Binding a RelE/StbE Toxin with an Antibody Fv

How can a binder cover exposed hydrophobic side chains while satisfying the charges among them? This site on a RelE/StbE family addiction module toxin from Eggerthellaceae poses that problem: its helices mix nonpolar residues with lysine and glutamate, beside an acidic loop and a short strand. All structures and outcomes here are a model's predictions, plausible but unverified by experiment.

The target sequence: MYRSINSPAFERDVKKCMKKHWDMGSFKAAISAILHSDEEPIPLKYNDHALSGNLQGKRELHVKGRTSDWLIMYEIVDGVVGFARTGGHDDLF

The starting Fv: VH: QVQLVESGAEVKKPGSSVKVSCKASGGTFSDLIISWVRQAPGRGLEWMGRFDPKYGRTNYAQNFPGRVTITADKSTSTVYMELRSLTSDDTAVYYCAREDILIDADVWGQGTMVTVSS VL: AIRMTQSPSTLSASVGDRVTITCRASQTILFNLAWYQQKPGKAPKLLIYDAISLASGVPSRFSGSGSGTEFTLTISSLQPDDFATYYCQQDDFNSDITFGQGTRLEIK

Binder residues carry H: for heavy chain or L: for light chain, and target residues have no prefix. Numbering is sequential along each chain. The parent is the best design so far.

1. L:N32, in CDR-L1, only grazes K28. How does L:N32L compare with the starting design? It is predicted to bind better and becomes the parent. Leucine packs against K28, and L:F93 gains contact with I31 and L35. The lysine's hydrocarbon stem probably suits a nonpolar neighbour better than an amide.

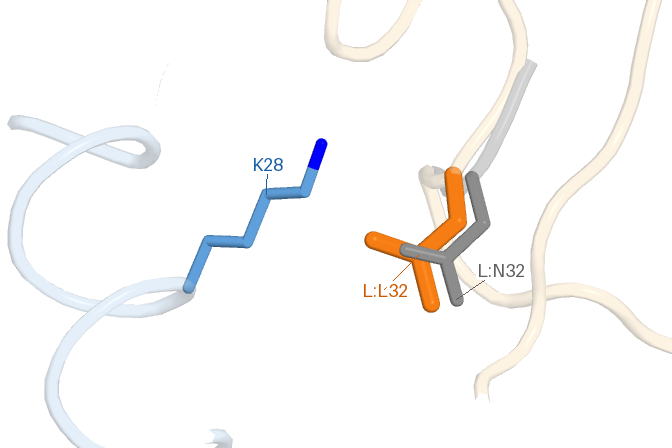
L:N32L beside K28, with the old side chain gray, the new one orange and the target blue. In every panel, a dashed line is a polar contact in that particular model; the text follows the consensus of the predictions, so the two can differ.

2. L:L30, in the same loop, rests on E11 and V14. Would L:L30R loosen the grip? Yes, the predicted grip is far weaker, and the model finds no reliable placement. Although arginine could in principle pair with E11, its long, charged side chain may fit poorly against V14.

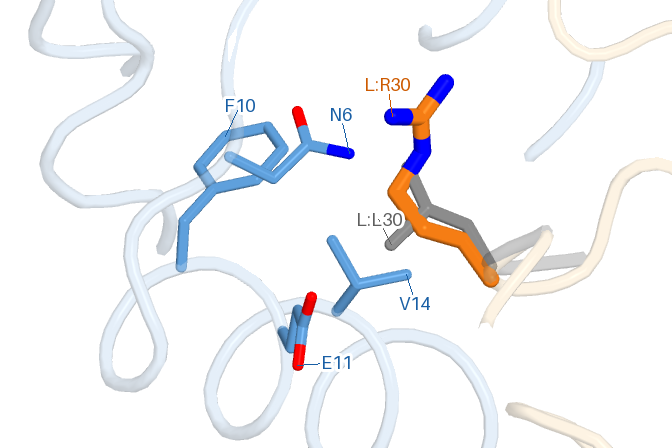
L:L30R overlaid on the parent's pose near N6, F10, E11 and V14.

3. L:T28, also in CDR-L1, lies against E11. Does L:T28I favour or disfavour binding? It strongly disfavours predicted binding, leaving the arrangement uncertain. Isoleucine keeps the branching but trades a hydroxyl for hydrocarbon, perhaps unwelcome beside a carboxylate. The contacts alone do not explain so large a loss.

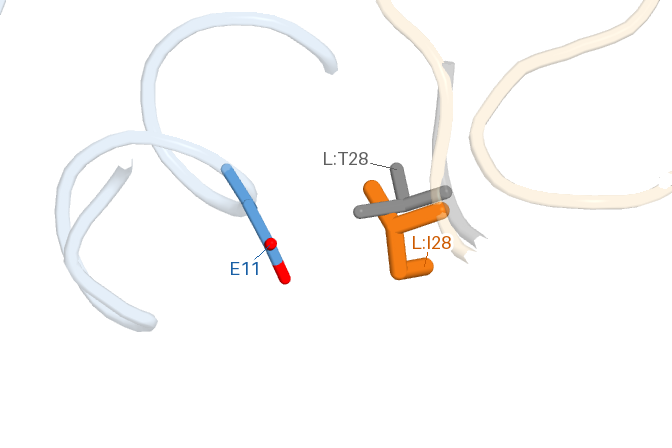
L:T28I overlaid on the parent's pose beside E11.

4. In CDR-H2, H:K54 forms a salt bridge with E40, while H:Y55 hydrogen-bonds to E40 and packs on H36, E39 and E40. H:R57 pairs with E39 and touches M1, and L:L30 meets E11 and V14. Do H:K54D, H:Y55M, H:R57P and L:L30V together disrupt association? Yes, severely, in the prediction, and no dependable complex emerges. Removing two positive charges and adding a negative one opposite an acidic loop is a plausible cause, but no single change can be blamed.

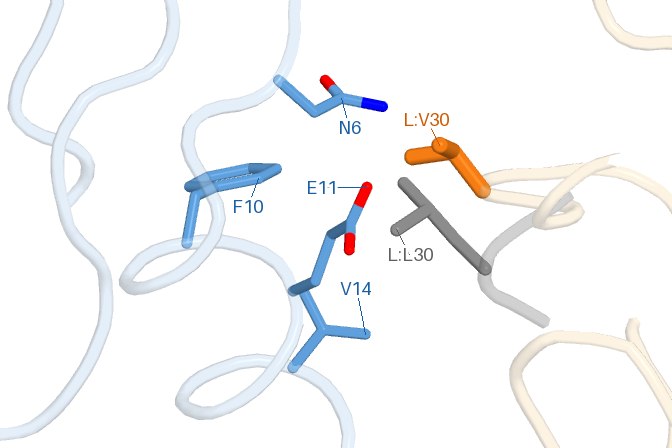
L:L30V overlaid on the parent's pose near N6, F10, E11 and V14.

5. L:N94, in CDR-L3, packs on the strand residue S4 and hydrogen-bonds to its side chain and backbone. Is L:N94S better, worse or the same? Its predicted binding is far worse, with no trustworthy pose. Serine is polar but shorter, and probably cannot reproduce the amide's paired donor and acceptor.

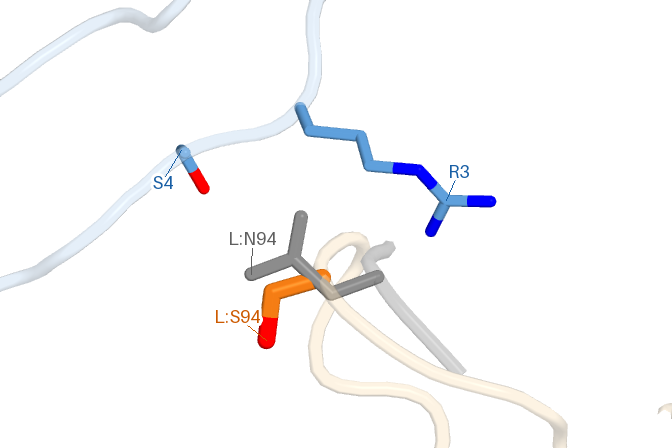
L:N94S beside R3 and S4.

6. H:Y55 and H:R57 hold the acidic loop, L:L32 touches K28, and L:F31 sits among V14, M18, M24, F27 and K28. How does a design with H:Y55P, H:R57M, L:F31W and L:L32I compare with the parent? It falls far short in predicted affinity, and its position is unresolved. Lost bonds to the glutamates, a proline-distorted loop or an oversized ring could each contribute.

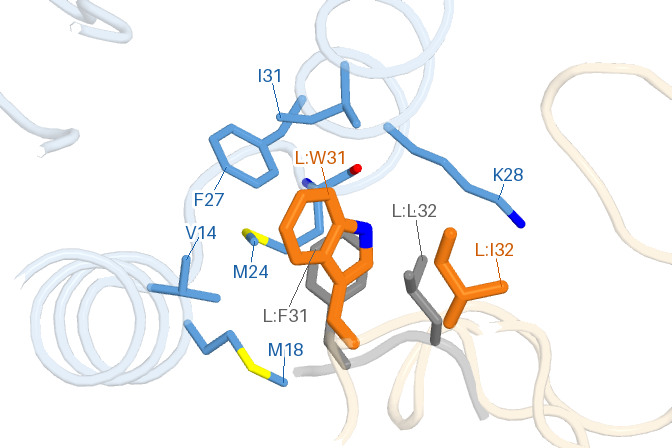
L:F31W and L:L32I overlaid on the parent's pose near V14, M18, M24, F27, K28 and I31.

7. H:R57 lies against M1 and forms a salt bridge with E39. Would H:R57G alone weaken the hold? Yes, the modelled hold weakens greatly, and the binder cannot be placed with confidence. Glycine offers neither charge nor packing surface. This loss may also be part of what happens in designs 4 and 6.

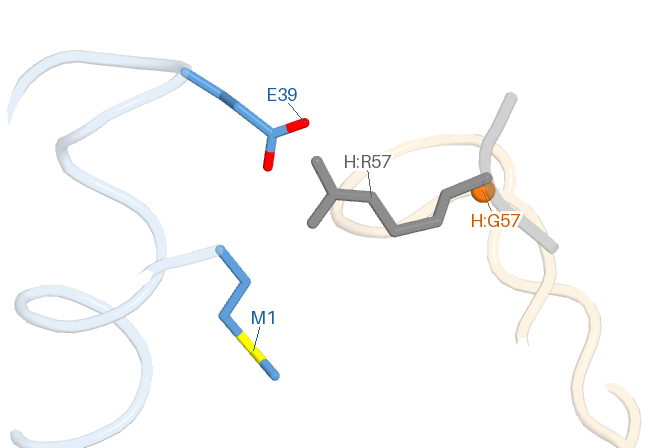
H:R57G overlaid on the parent's pose near M1 and E39.

8. L:N94 makes its hydrogen bonds with S4. What does L:N94L do for binding? It is predicted to disfavour binding heavily, and no clear pose results. Leucine is close to asparagine in shape, but its side chain cannot hydrogen-bond. Taken with serine, this suggests that the position needs both reach and polarity.

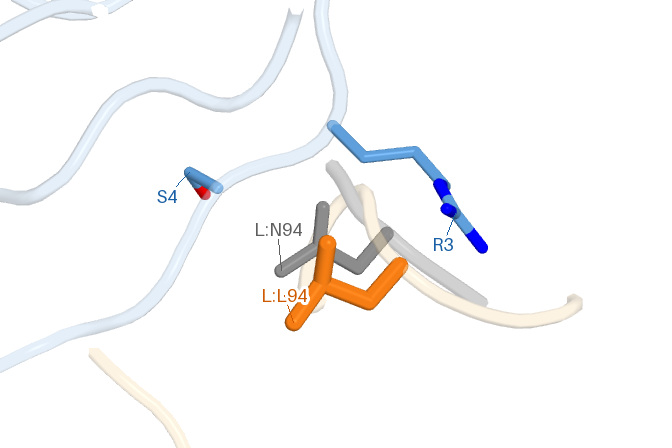
L:N94L overlaid on the parent's pose beside R3 and S4.

9. H:I101, in CDR-H3, packs against S32. Does H:I101E disrupt association? Yes, the computed association is much poorer. The binder adopts a different pose, in which the glutamate just brushes K15 and K19. A carboxylate is probably costly to shield from water in the original location.

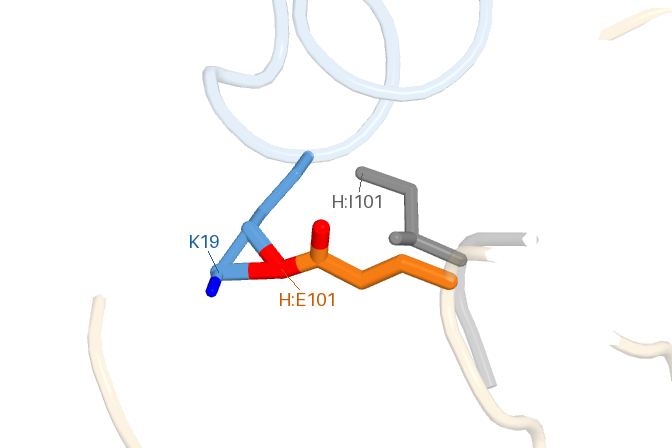
H:I101E near K19, with the parent overlaid on the variant's pose.

10. L:F31, in CDR-L1, contacts V14, M18, M24, F27 and K28. Is L:F31D an improvement, a setback or neither? It is a large predicted setback, without a credible bound arrangement. Aspartate would leave this mostly hydrophobic patch unfilled and bring a charge into it, which nearby K28 apparently cannot offset.

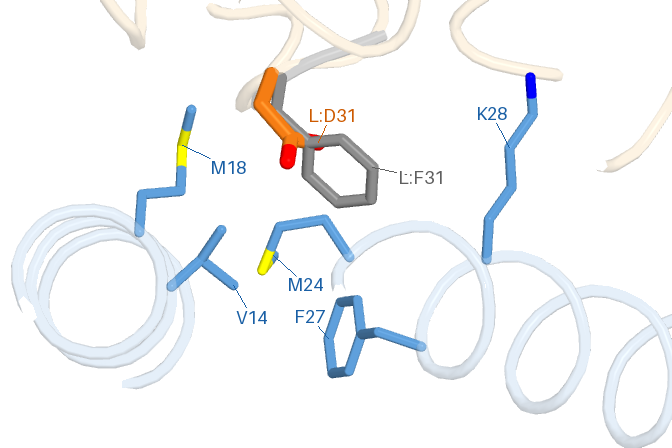
L:F31D overlaid on the parent's pose among V14, M18, M24, F27 and K28.

11. H:Y55 packs on H36, E39 and E40 and hydrogen-bonds to E40. How does H:Y55R measure up? It outperforms the parent in predicted binding and is carried forward. Arginine packs on and hydrogen-bonds to H36, and forms a salt bridge with E40, while H:K54 loses its own. One residue now supplies both charge pairing and histidine contact, which likely explains the gain.

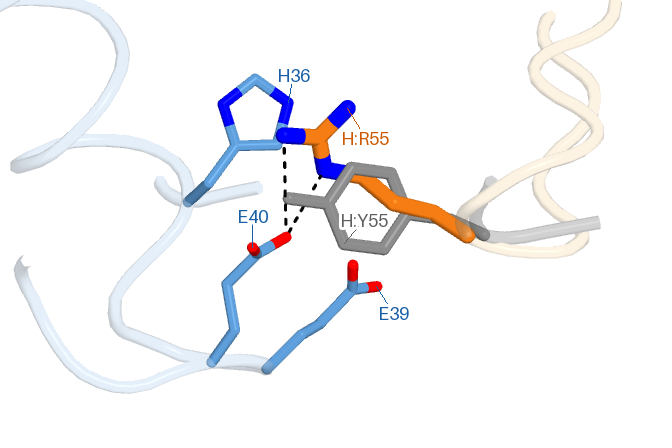
H:Y55R beside H36, E39 and E40.

12. H:I101 rests on S32. Would H:I101L cost any grip? No, the expected grip stays about the same, and the parent is kept. Leucine makes only glancing contact with K28 and S32. The position seems to tolerate a different nonpolar shape far more readily than glutamate.

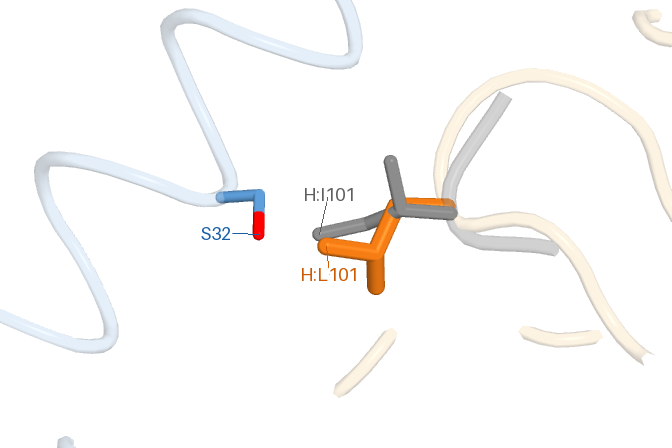
H:I101L beside S32.

13. In CDR-H3, H:E99 has no lasting target contact, H:I101 touches S32 and H:D104 skims K28. L:I52, in CDR-L2, has no lasting contact either. Do H:E99D, H:I101L, H:D104G and L:I52R together favour binding? They do, by prediction, and all four enter the parent. L:R52 packs on M18 and hydrogen-bonds to its backbone. H:L102 gains packing on K28 and a hydrogen bond to it from its own backbone. H:L101 grazes K28 and H36, while H:D99 and H:G104 make no steady contact. Arginine's reach and a readjusted CDR-H3 may both help, but only H:I101L has been tried alone, with little effect.

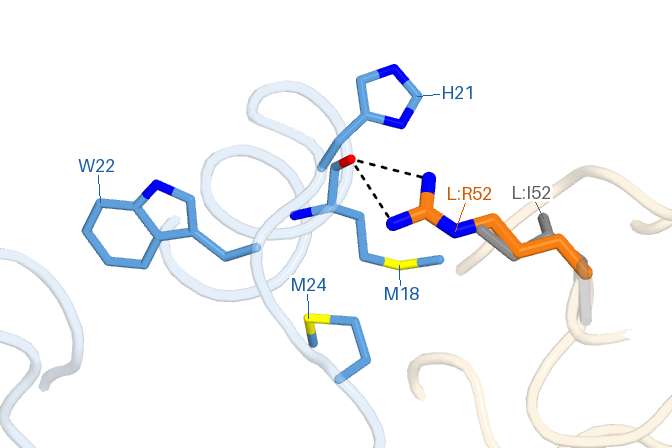
L:I52R near M18, H21, W22 and M24.

14. H:R55 engages H36 and E40, H:L102 holds K28 and A29, and L:F31 covers the hydrophobic patch. L:N94 bonds to S4 and, through its backbone, to R3. Do H:R55Y, H:L102V, L:F31Y and L:N94R disrupt association? Yes, predicted association drops sharply, and the pose is indeterminate. The design undoes an earlier gain, shortens a packing residue, adds a hydroxyl to the patch and removes the amide. Their separate costs are unknown.

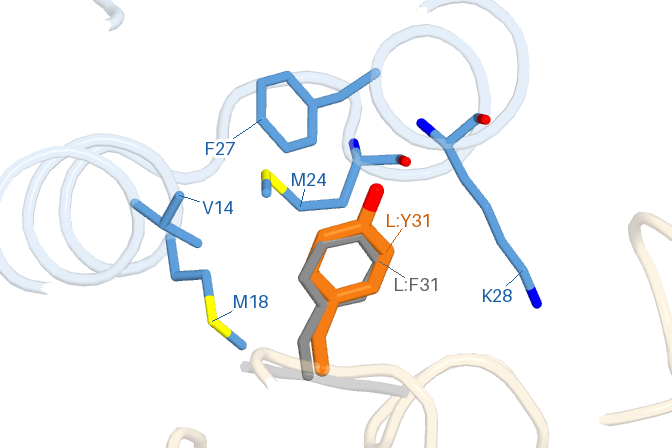
L:F31Y overlaid on the parent's pose among V14, M18, M24, F27 and K28.

15. L:D50, in CDR-L2, packs on K28 and forms a salt bridge with it. Is L:D50R better, worse or unchanged? Modelled binding is far worse, and no convincing complex is found. The reversal probably turns attraction into repulsion and adds bulk beside an already surrounded lysine.

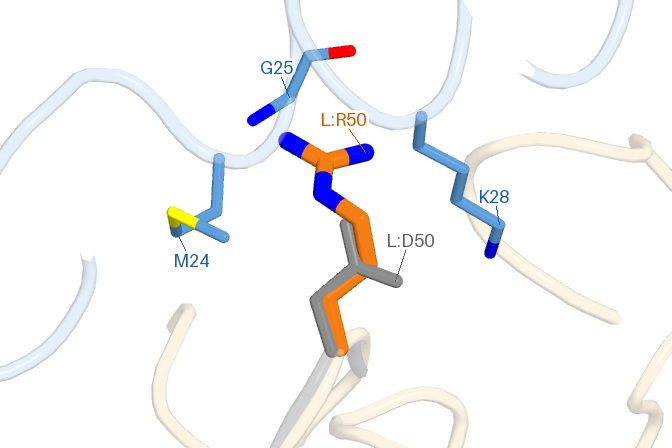
L:D50R overlaid on the parent's pose near M24, G25 and K28.

16. H:R57 still contacts M1 and pairs with E39. How does H:R57Y compare with the parent? It lags far behind in predicted affinity, with no well-defined pose. Tyrosine offers packing surface and a hydroxyl but no positive charge. Every replacement tried here lacks that charge, pointing to the E39 salt bridge as the likely requirement.

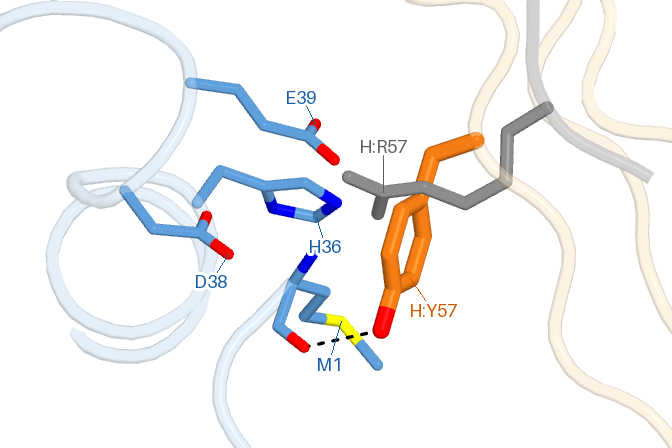
H:R57Y overlaid on the parent's pose near M1, H36, D38 and E39.

Design 13 is the best overall, with a confidently modelled interface and far better predicted binding than the start. It carries L:N32L, L:I52R, H:Y55R, H:E99D, H:I101L and H:D104G.

Its sequence: VH: QVQLVESGAEVKKPGSSVKVSCKASGGTFSDLIISWVRQAPGRGLEWMGRFDPKRGRTNYAQNFPGRVTITADKSTSTVYMELRSLTSDDTAVYYCARDDLLIGADVWGQGTMVTVSS VL: AIRMTQSPSTLSASVGDRVTITCRASQTILFLLAWYQQKPGKAPKLLIYDARSLASGVPSRFSGSGSGTEFTLTISSLQPDDFATYYCQQDDFNSDITFGQGTRLEIK

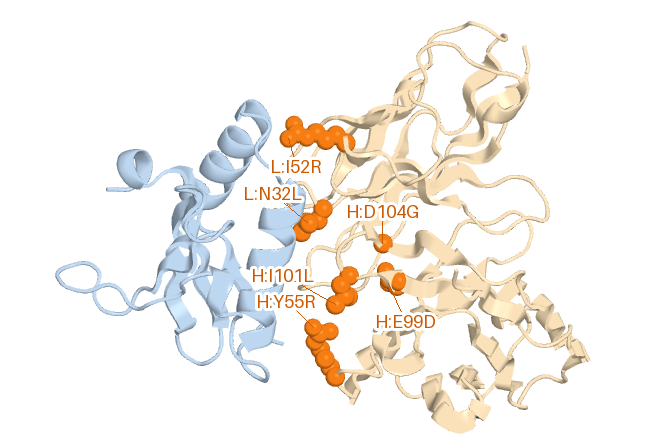
The final complex, with the target pale blue, the binder pale orange and side chains that differ from the start as orange spheres.

What does this target want from a binder? The predictions favour phenylalanine at L:31 on the hydrophobic patch, flanked by threonine at L:28 and leucine at L:30 against E11. Around K28 they favour aspartate at L:50 for the charge and leucine at L:32 for the stem, with L:F93 and H:L102 adding packing. The acidic loop suits arginines at H:55 and H:57, and the strand suits asparagine at L:94. Arginine at L:52 reaches M18, though its individual benefit is untested.

The predictions argue against charged replacements at L:30, L:31 and H:101, and against isoleucine at L:28. They also disfavour a positive charge at L:50, loss of the amide at L:94 and loss of the arginine facing E39.